# Substitutions in a minibinder against a PadR family regulator

The target was a PadR family transcriptional regulator from Haloarculaceae.

Target sequence: MAKEDRQQQVLQFLAEYDLALPPRAIYRNLRLHYNITFGYSSVDNYLDEFVEEGLCDRVDPEKLEERELVSLPSGRTHRAYYIITEKGRDKLSD

Starting binder sequence: NIRFLVIKSAEIEPLEGGWIRVRLTMRDKEGRTVKRMIEMTREDWELFVRFQESLGYVIRVEEQ

Co-folded model of the target and the binder:
């Protein structure tokens, strides 16, 4: 499976569930529902790439209580949450 | 940004290791019912629910 296909599985999952999730939950459900063959570190890397491309936002769990989705700087803890953006949804339509 | 799926209710089943299984009943933009099953930690679920409630969404939650 090409990297682009694996990335599409991750992005598709985020679009289908429309939740803000940490990588541990994303990975678990990709294994559960999508029968992925790639590991946790790949998922983590793809999420970072999605954020760089504007396909997902990385949000601080503490700021969820403040009703804001605020992008986190790189190097955040594994507690960062990811949610698909409108640009991410548009990419799936192409 | 506009959300495509609005969560209306959730049924929760406890799993081992602090994980839960959440059976979501949602509505899409057309008003159609969409059902999904997702696993996460209870802590992650509670943060997400508080976020949804802060945006004015109400989720009916039932524990199994």
């Amino acid at each position: 499976m090409a990297k682009e296909d694996r990335q599409q599985q991750v992005l598709q999952f985020l679009a289908e569930y429309d939740l803000a999730l940490p990588p541990r939950a994303i990975y678990r459900n990709l294994r559960l529902h999508y029968n992925i063959t790639f590991g946790y570190s790949s998922v983590d890397n793809y999420l970072d790439e999605f954020v760089e491309e504007g396909l997902c936002d990385r949000v601080d769990p503490e700021k969820l209580e403040e009703r804001e989705l605020v992008s986190l700087p790189s190097g955040r803890t594994h507690r960062a949450y990811y949610i698909i953006t409108e640009k991410g949804r548009d990419k799936l339509s192409d | 940004n506009i959300r495509f799926l609005v969560i209306k209710s959730a049924e929760i089943e406890p799993l081992e290791g602090g994980w839960i299984r959440v059976r979501l009943t949602m509505r899409d933009k057309e008003g159609r019912t969409v059902k999904r099953m997702i696993e996460m930690t209870r802590e992650d679920w509670e943060l997400f629910v508080r976020f949804q409630e802060s945006l004015g969404y109400v989720i009916r939650v039932e524990e199994q």

All structures were computed models of the binder with its target, and every binding outcome was a prediction from them, not a measurement.

## 1. I38→T + S54→Y

Basically, I38→T + S54→Y pushed predicted binding downward from the starting design. On the binder's third strand, I38 had nestled among target F13, Y17, L19, L21 and N29. Threonine kept Y17 and L19 and hydrogen-bonded to N29, but lost F13 and L21. Binder helix position 54 moved from target R67 to L64. A polar group in a largely hydrophobic patch may have been costly, though the tyrosine could also have contributed. The starting design remained the current lead.

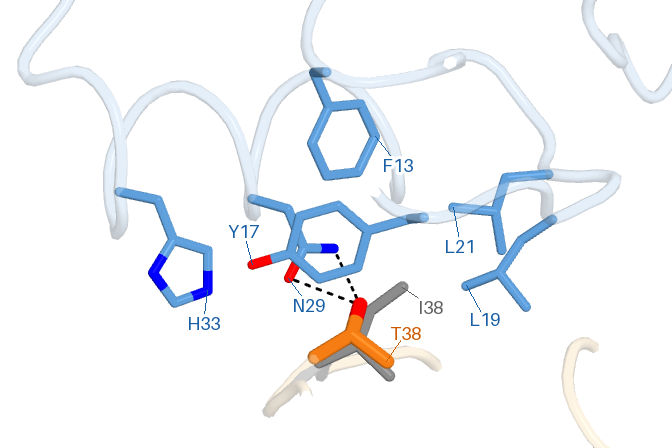
Binder I38→T near target F13, Y17, L19, L21 and N29, with the old side chain gray, the new one orange and target residues blue. These views use one predicted model apiece and draw its polar contacts as dashes; some don't hold up in repeat predictions, and the text doesn't count them.

## 2. L5→R + I38→V

What happened to predicted binding with L5→R + I38→V was that it stayed put. Binder loop position 5 kept its backbone hydrogen bond to target D18, and the arginine added one to the backbone of target E16. Valine at 38 rested only against target Y17 and L19. Being threonine's nonpolar counterpart, it hinted that hydrophobic character mattered more than full reach. Neither substitution was kept.

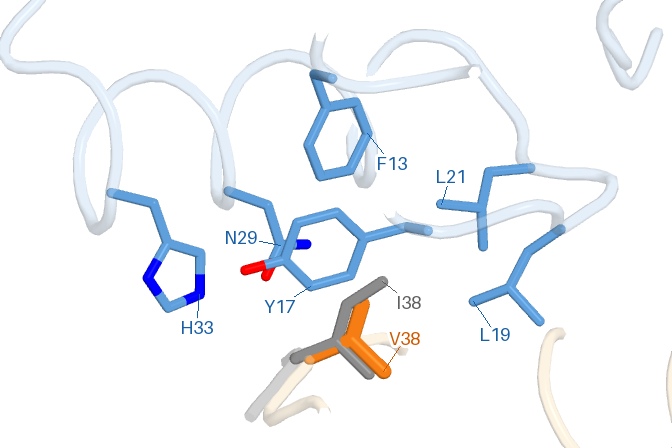
Binder I38→V with target F13, Y17, L19, L21 and N29.

## 3. R3→H

Here R3→H kept modeled binding steady. In the binder's N-terminal loop, R3 had formed a salt bridge with target D18 and a hydrogen bond to its backbone. The shorter, mostly uncharged histidine only grazed target D18 and I83, so those polar contacts appeared dispensable. The current lead was unchanged.

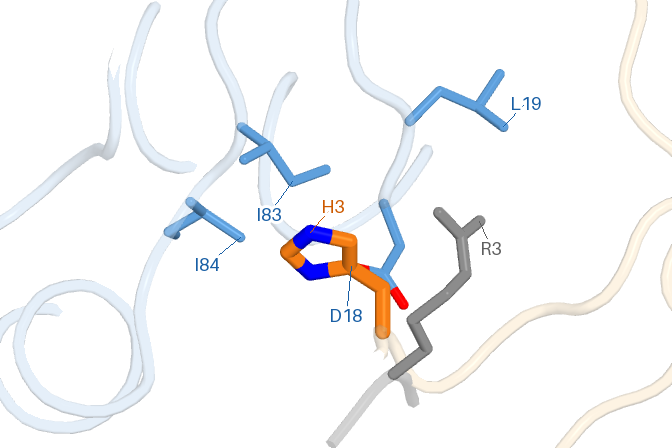
Binder R3→H beside target D18, L19, I83 and I84.

## 4. D44→F

D44→F: a worse binder, by prediction. From the binder helix, D44 had paired with target R24, hydrogen-bonded to Y81 and lain against P22 and Y81. Phenylalanine spread across target A20, L21, P22 and Y81 but could make neither side-chain polar interaction. The added nonpolar contact apparently did not compensate for losing a small polar residue, and the variant was dropped.

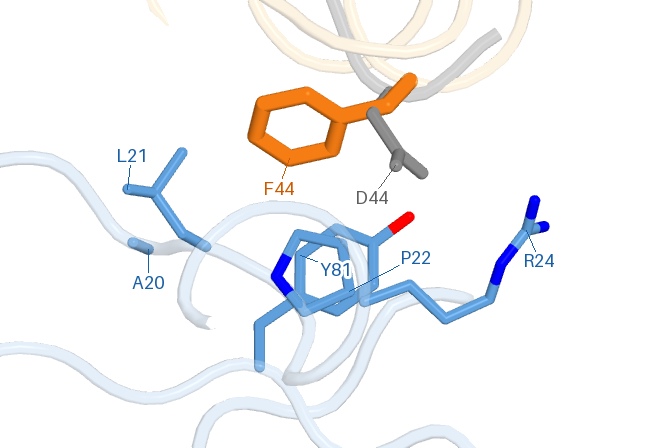
Binder D44→F among target A20, L21, P22, R24 and Y81.

## 5. L24→Y

Basically, L24→Y moved predicted binding nowhere. On the binder's second strand, leucine had only brushed target L19, and tyrosine brushed target Y17 instead. Binder F4 and L5 lost their backbone hydrogen bonds to target D18 without an evident penalty. Position 24 seemed peripheral in this pose, and leucine was retained.

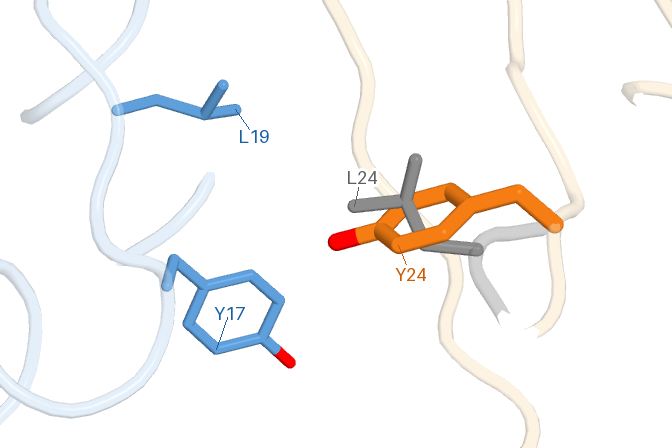
Binder L24→Y near target Y17 and L19.

## 6. I38→L + L55→M

With I38→L + L55→M, computed binding stayed where it was. Leucine at binder 38 covered target Y17, L19 and L21, giving up F13 and N29. In the binder helix, L55 had made no lasting contact, and methionine just reached target R67. The patch around position 38 again seemed to accept a different aliphatic shape. The current lead stood.

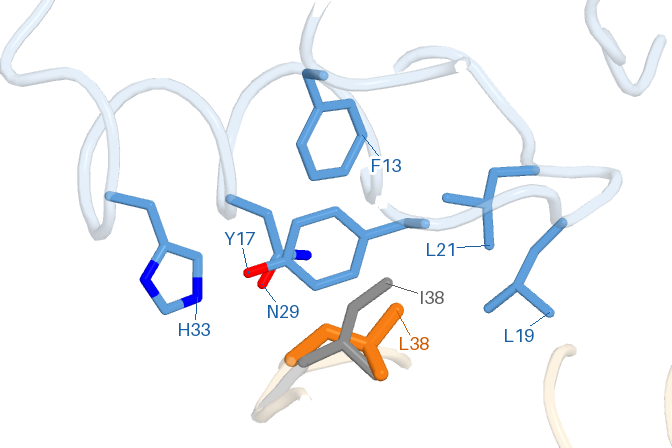
Binder I38→L with target F13, Y17, L19, L21 and N29.

## 7. E43→R + L55→A

Here E43→R + L55→A left predicted binding level. Binder helix residue E43 had skimmed target R79, whereas arginine found no steady partner; alanine at 55 lay marginally near target R67. Both positions were at the fringe, which probably explained the tolerance for a charge reversal and a truncation. Binder D44 also lost its salt bridge to target R24, suggesting that this bridge alone did not explain the aspartate's value. Neither change was adopted.

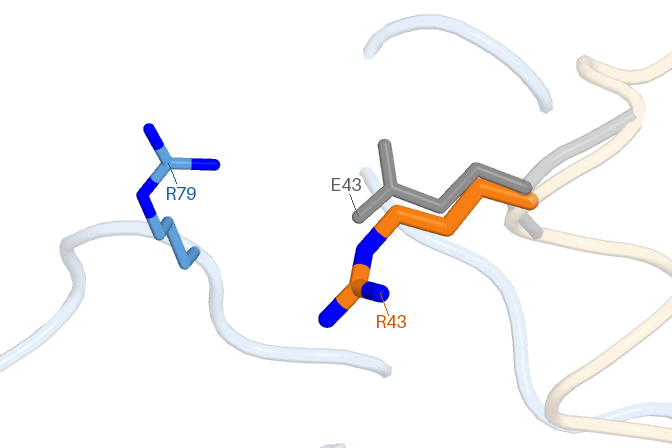
Binder E43→R near target R79.

## 8. E39→P

E39→P: a far worse binder in the prediction. On the binder's third strand, E39 had lain along target R28 and L32, with a salt bridge to R28 and a backbone hydrogen bond to N29. With proline, the complex could not be modeled reliably, so no new contacts could be read. Proline lacks an amide hydrogen and fits strands poorly, so it plausibly disrupted the backbone that met the target. Glutamate stayed.

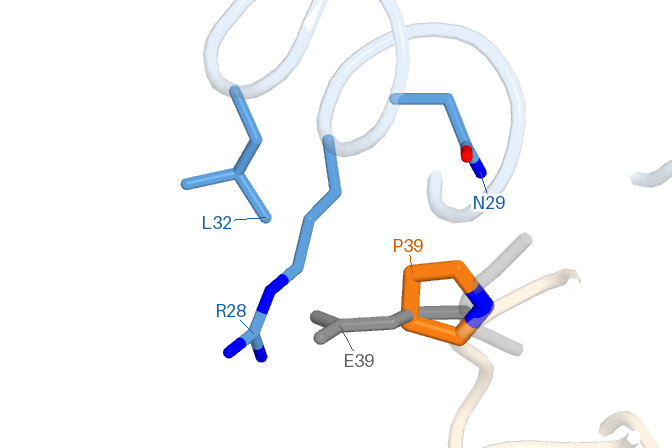
Binder E39→P with target R28, N29 and L32.

## 9. I7→V + R50→A

Basically, I7→V + R50→A pushed predicted binding upward. Position 7, on the binder's first strand, touched target L19 only lightly before and after. Alanine at helix position 50 gave up the arginine's packing and salt bridge with target E65. Elsewhere, binder R3 settled against target I83, and binder L5 against target Y17. These contacts did not clearly explain the gain, and neither substitution could be credited alone. Both were carried into the current lead.

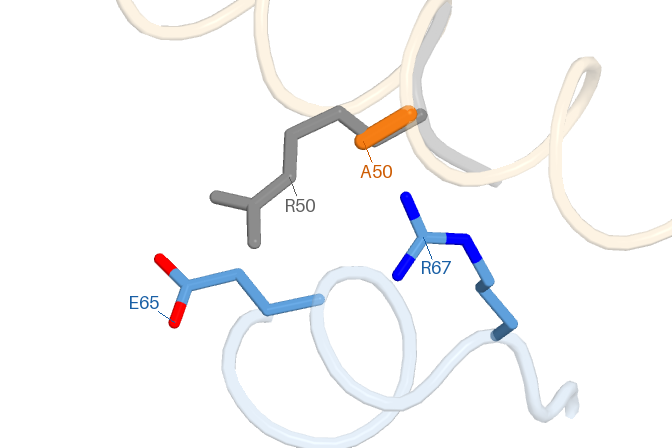
Binder R50→A near target E65 and R67.

## 10. W19→Y

What W19→Y did to predicted binding was raise it. On the binder's second strand, tryptophan had covered target R24, A25 and R28, while tyrosine leaned only on R28. Target R24 now formed a hydrogen bond with binder T41 and a salt bridge with binder E43, although several contacts with target Y17 faded. The smaller ring may have left R24 freer to find polar partners. This variant became the current lead.

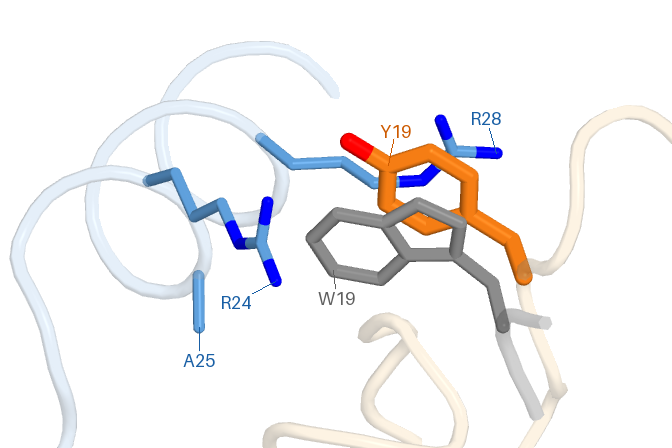
Binder W19→Y against target R24, A25 and R28.

## 11. E39→N + L47→F

Here E39→N + L47→F sharply lowered modeled binding. Asparagine at binder 39 kept the backbone bond to target N29 and contact with R28, but lost the salt bridge and no longer reached L32. In the binder helix, L47 had rested on target Y81, and phenylalanine extended to V59, P61, L64 and L72 as well. Too short a side chain at 39, crowding at 47, or both could have been responsible. The pair was discarded.

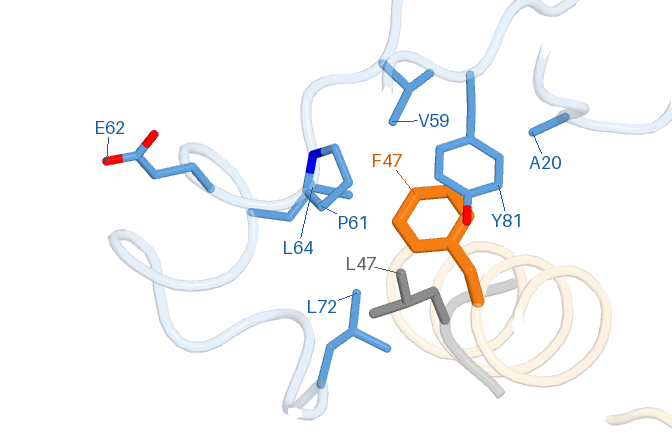
Binder L47→F among target V59, P61, L64, L72 and Y81.

## 12. E43→D + F51→Y

E43→D + F51→Y: no change in predicted binding. The shorter aspartate at binder 43 lost the salt bridge to target R24 and only grazed R79 and Y81. Tyrosine at binder helix position 51 sat on target A20, V59 and P61, as phenylalanine had. That nonpolar surface seemed to accept either ring, and the E43 bridge looked optional. The current lead was retained.

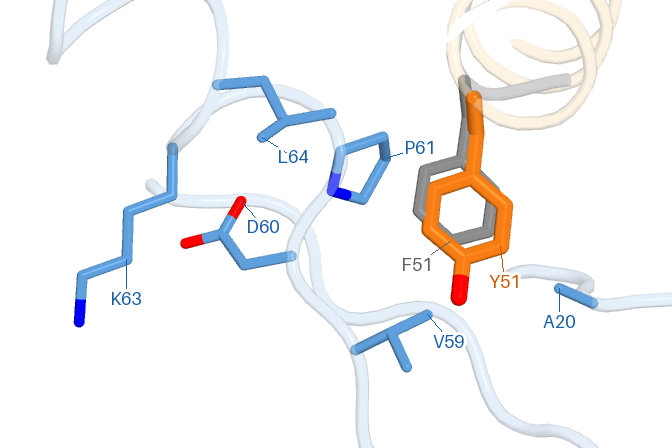
Binder F51→Y with target A20, V59, P61 and L64.

## 13. L5→F + M37→Q

Basically, L5→F + M37→Q drove predicted binding down. Phenylalanine in the binder loop preserved backbone bonding to target D18 and added contact with Y17. On the binder's third strand, glutamine at 37 kept the backbone bond to target H33 but lost methionine's contact with L32. A polar amide is a poorer partner for leucine, which offered one explanation, though the bulkier residue at 5 was not excluded. Neither was kept.

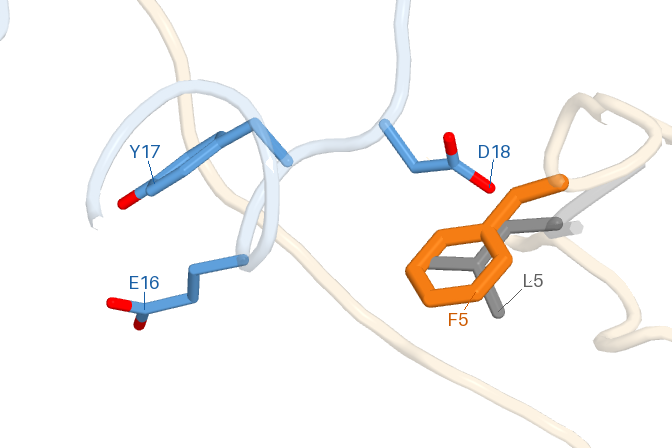
Binder L5→F beside target E16, Y17 and D18.

## 14. R3→M + Y19→Q

Under R3→M + Y19→Q, expected binding stayed put. Binder R3 was by now only loosely near target D18, and methionine was similarly loose near D18 and R89. Glutamine at binder 19 lay against target R28 as tyrosine had, so an aromatic ring seemed unnecessary there. The hydrogen bond from binder T41 to target R24 disappeared without apparent cost. The current lead held.

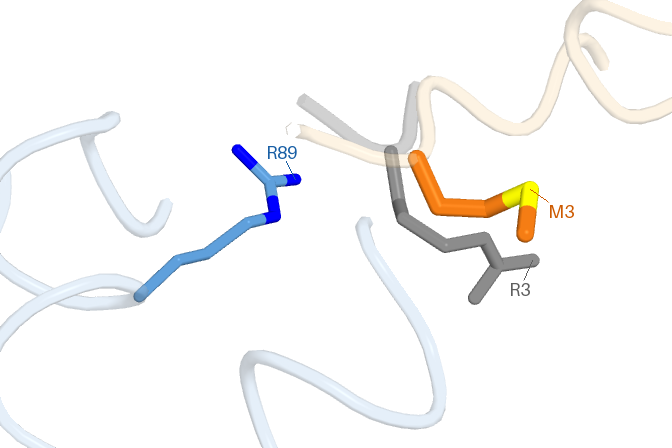
Binder R3→M near target R89.

## 15. Q52→K

Here Q52→K lowered predicted binding greatly. Binder helix residue Q52 had no persistent target contact, whereas lysine formed a salt bridge with target D18. Meanwhile, binder L24 left target L19, and binder R36 and T41 lost their hydrogen bonds to the target's E16 backbone and R24, respectively. The new charge pair may have drawn the binder into a less favorable arrangement, but the contacts did not establish why the drop was so large. Glutamine was kept.

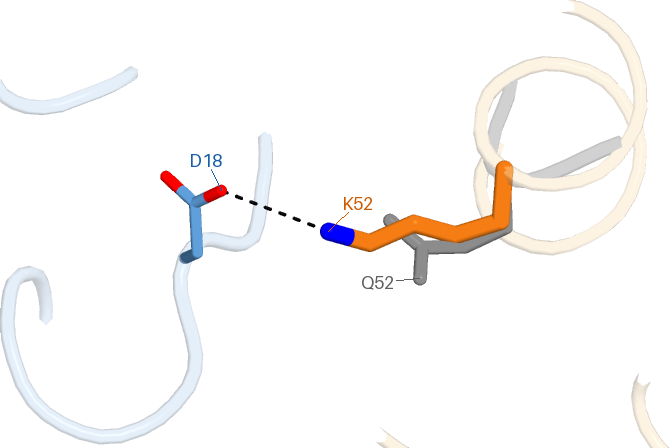
Binder Q52→K with target D18, the old binder laid onto the new pose.

## 16. E39→Q + E43→L

E39→Q + E43→L: essentially the same binding, as modeled. Glutamine at binder 39 still lay along target R28 and L32 and kept the backbone bond to N29, with a hydrogen bond to R28 replacing the salt bridge. Leucine at binder 43 lost the pairing with target R24 and merely skimmed R79 and Y81. Alongside the asparagine variant, this suggested that length mattered more than charge at 39. The variant was not carried forward.

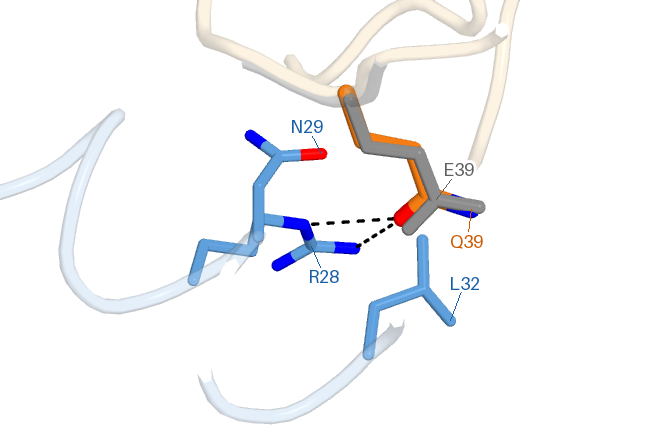
Binder E39→Q along target R28, N29 and L32.

## 17. Y19→W + L47→A

Basically, Y19→W + L47→A pushed computed binding downward. Tryptophan at binder 19 again spread from target R28 over R24 and A25, and binder E43 lost its bridge to R24. Alanine at binder 47 replaced leucine's packing against target Y81 with faint contact to L64 and Y81. The result agreed with the earlier preference for tyrosine over tryptophan, although the truncation may have added to the loss. Both substitutions were set aside.

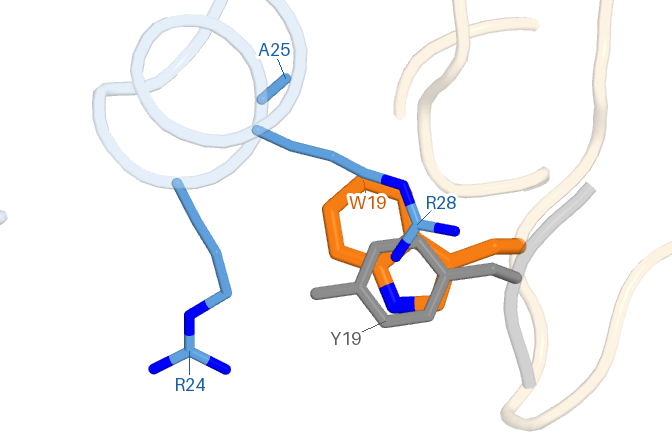
Binder Y19→W over target R24, A25 and R28.

## 18. L24→Y + I38→G

What happened to predicted binding with L24→Y + I38→G was that it fell steeply. Binder L24 had rested on target L19, and binder I38 on target L21 and N29. Tyrosine only brushed target Y17 and L19, and glycine was left marginally near N29 and H33. The binder shifted, and its T41 and E43 parted from target R24. Since L24→Y alone had been neutral in the starting design, glycine was the likelier cause, removing a hydrophobic anchor and perhaps loosening the strand. The current lead was unchanged.

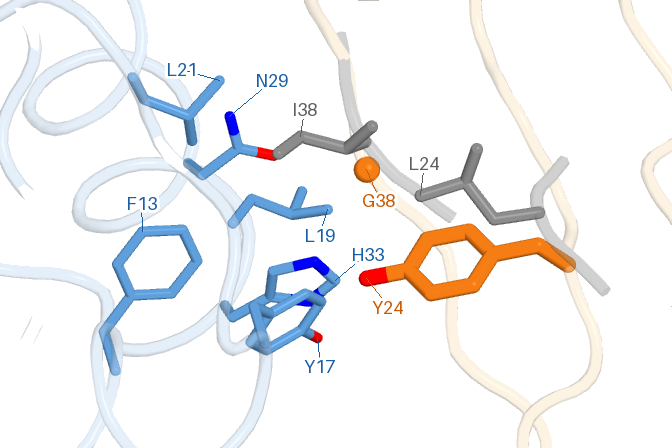
Binder I38→G + L24→Y with target F13, Y17, L19, L21, N29 and H33.

## The final design and the target's preferences

The best design came from variant 10 and carried I7→V + W19→Y + R50→A. It was predicted to bind far better than the starting design, with a confidently modeled interface.

Final binder sequence: NIRFLVVKSAEIEPLEGGYIRVRLTMRDKEGRTVKRMIEMTREDWELFVAFQESLGYVIRVEEQ

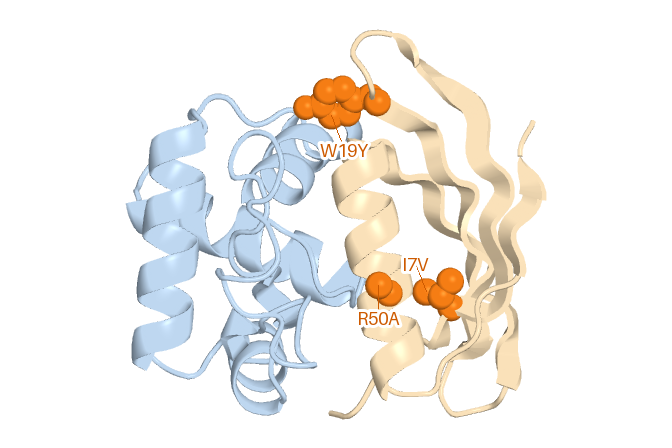
The whole final complex, with the target pale blue, the binder pale orange and side chains that differ from the start as orange spheres.

The predictions favored an intact third strand on the binder, with backbone hydrogen bonds from position 37 to target H33 and from 39 to target N29. Position 38 suited an aliphatic side chain, with valine and leucine tolerated in place of isoleucine. Position 39 suited glutamate or glutamine, long enough to lie along target R28 and L32. Methionine at 37 also met target L32 and was the safer choice. At binder 19, facing target R28, tyrosine was preferred to tryptophan, and glutamine was tolerated.

Along the binder helix, the models favored small, polar D44 by target P22, R24 and Y81, and accepted phenylalanine or tyrosine at 51 over target A20, V59 and P61. Leucine remained the best-supported residue at 47, though its alternatives were tested only in pairs. Salt bridges from binder positions 3, 43 and 50 appeared dispensable.

The predictions argued most directly against proline at binder 39, lysine at 52 and phenylalanine at 44, and, from paired substitutions, against glycine or threonine at 38 and asparagine at 39. Overall, they favored preserving the strand's backbone bonds and moderately sized hydrophobic contacts over adding bulk or new charge pairs.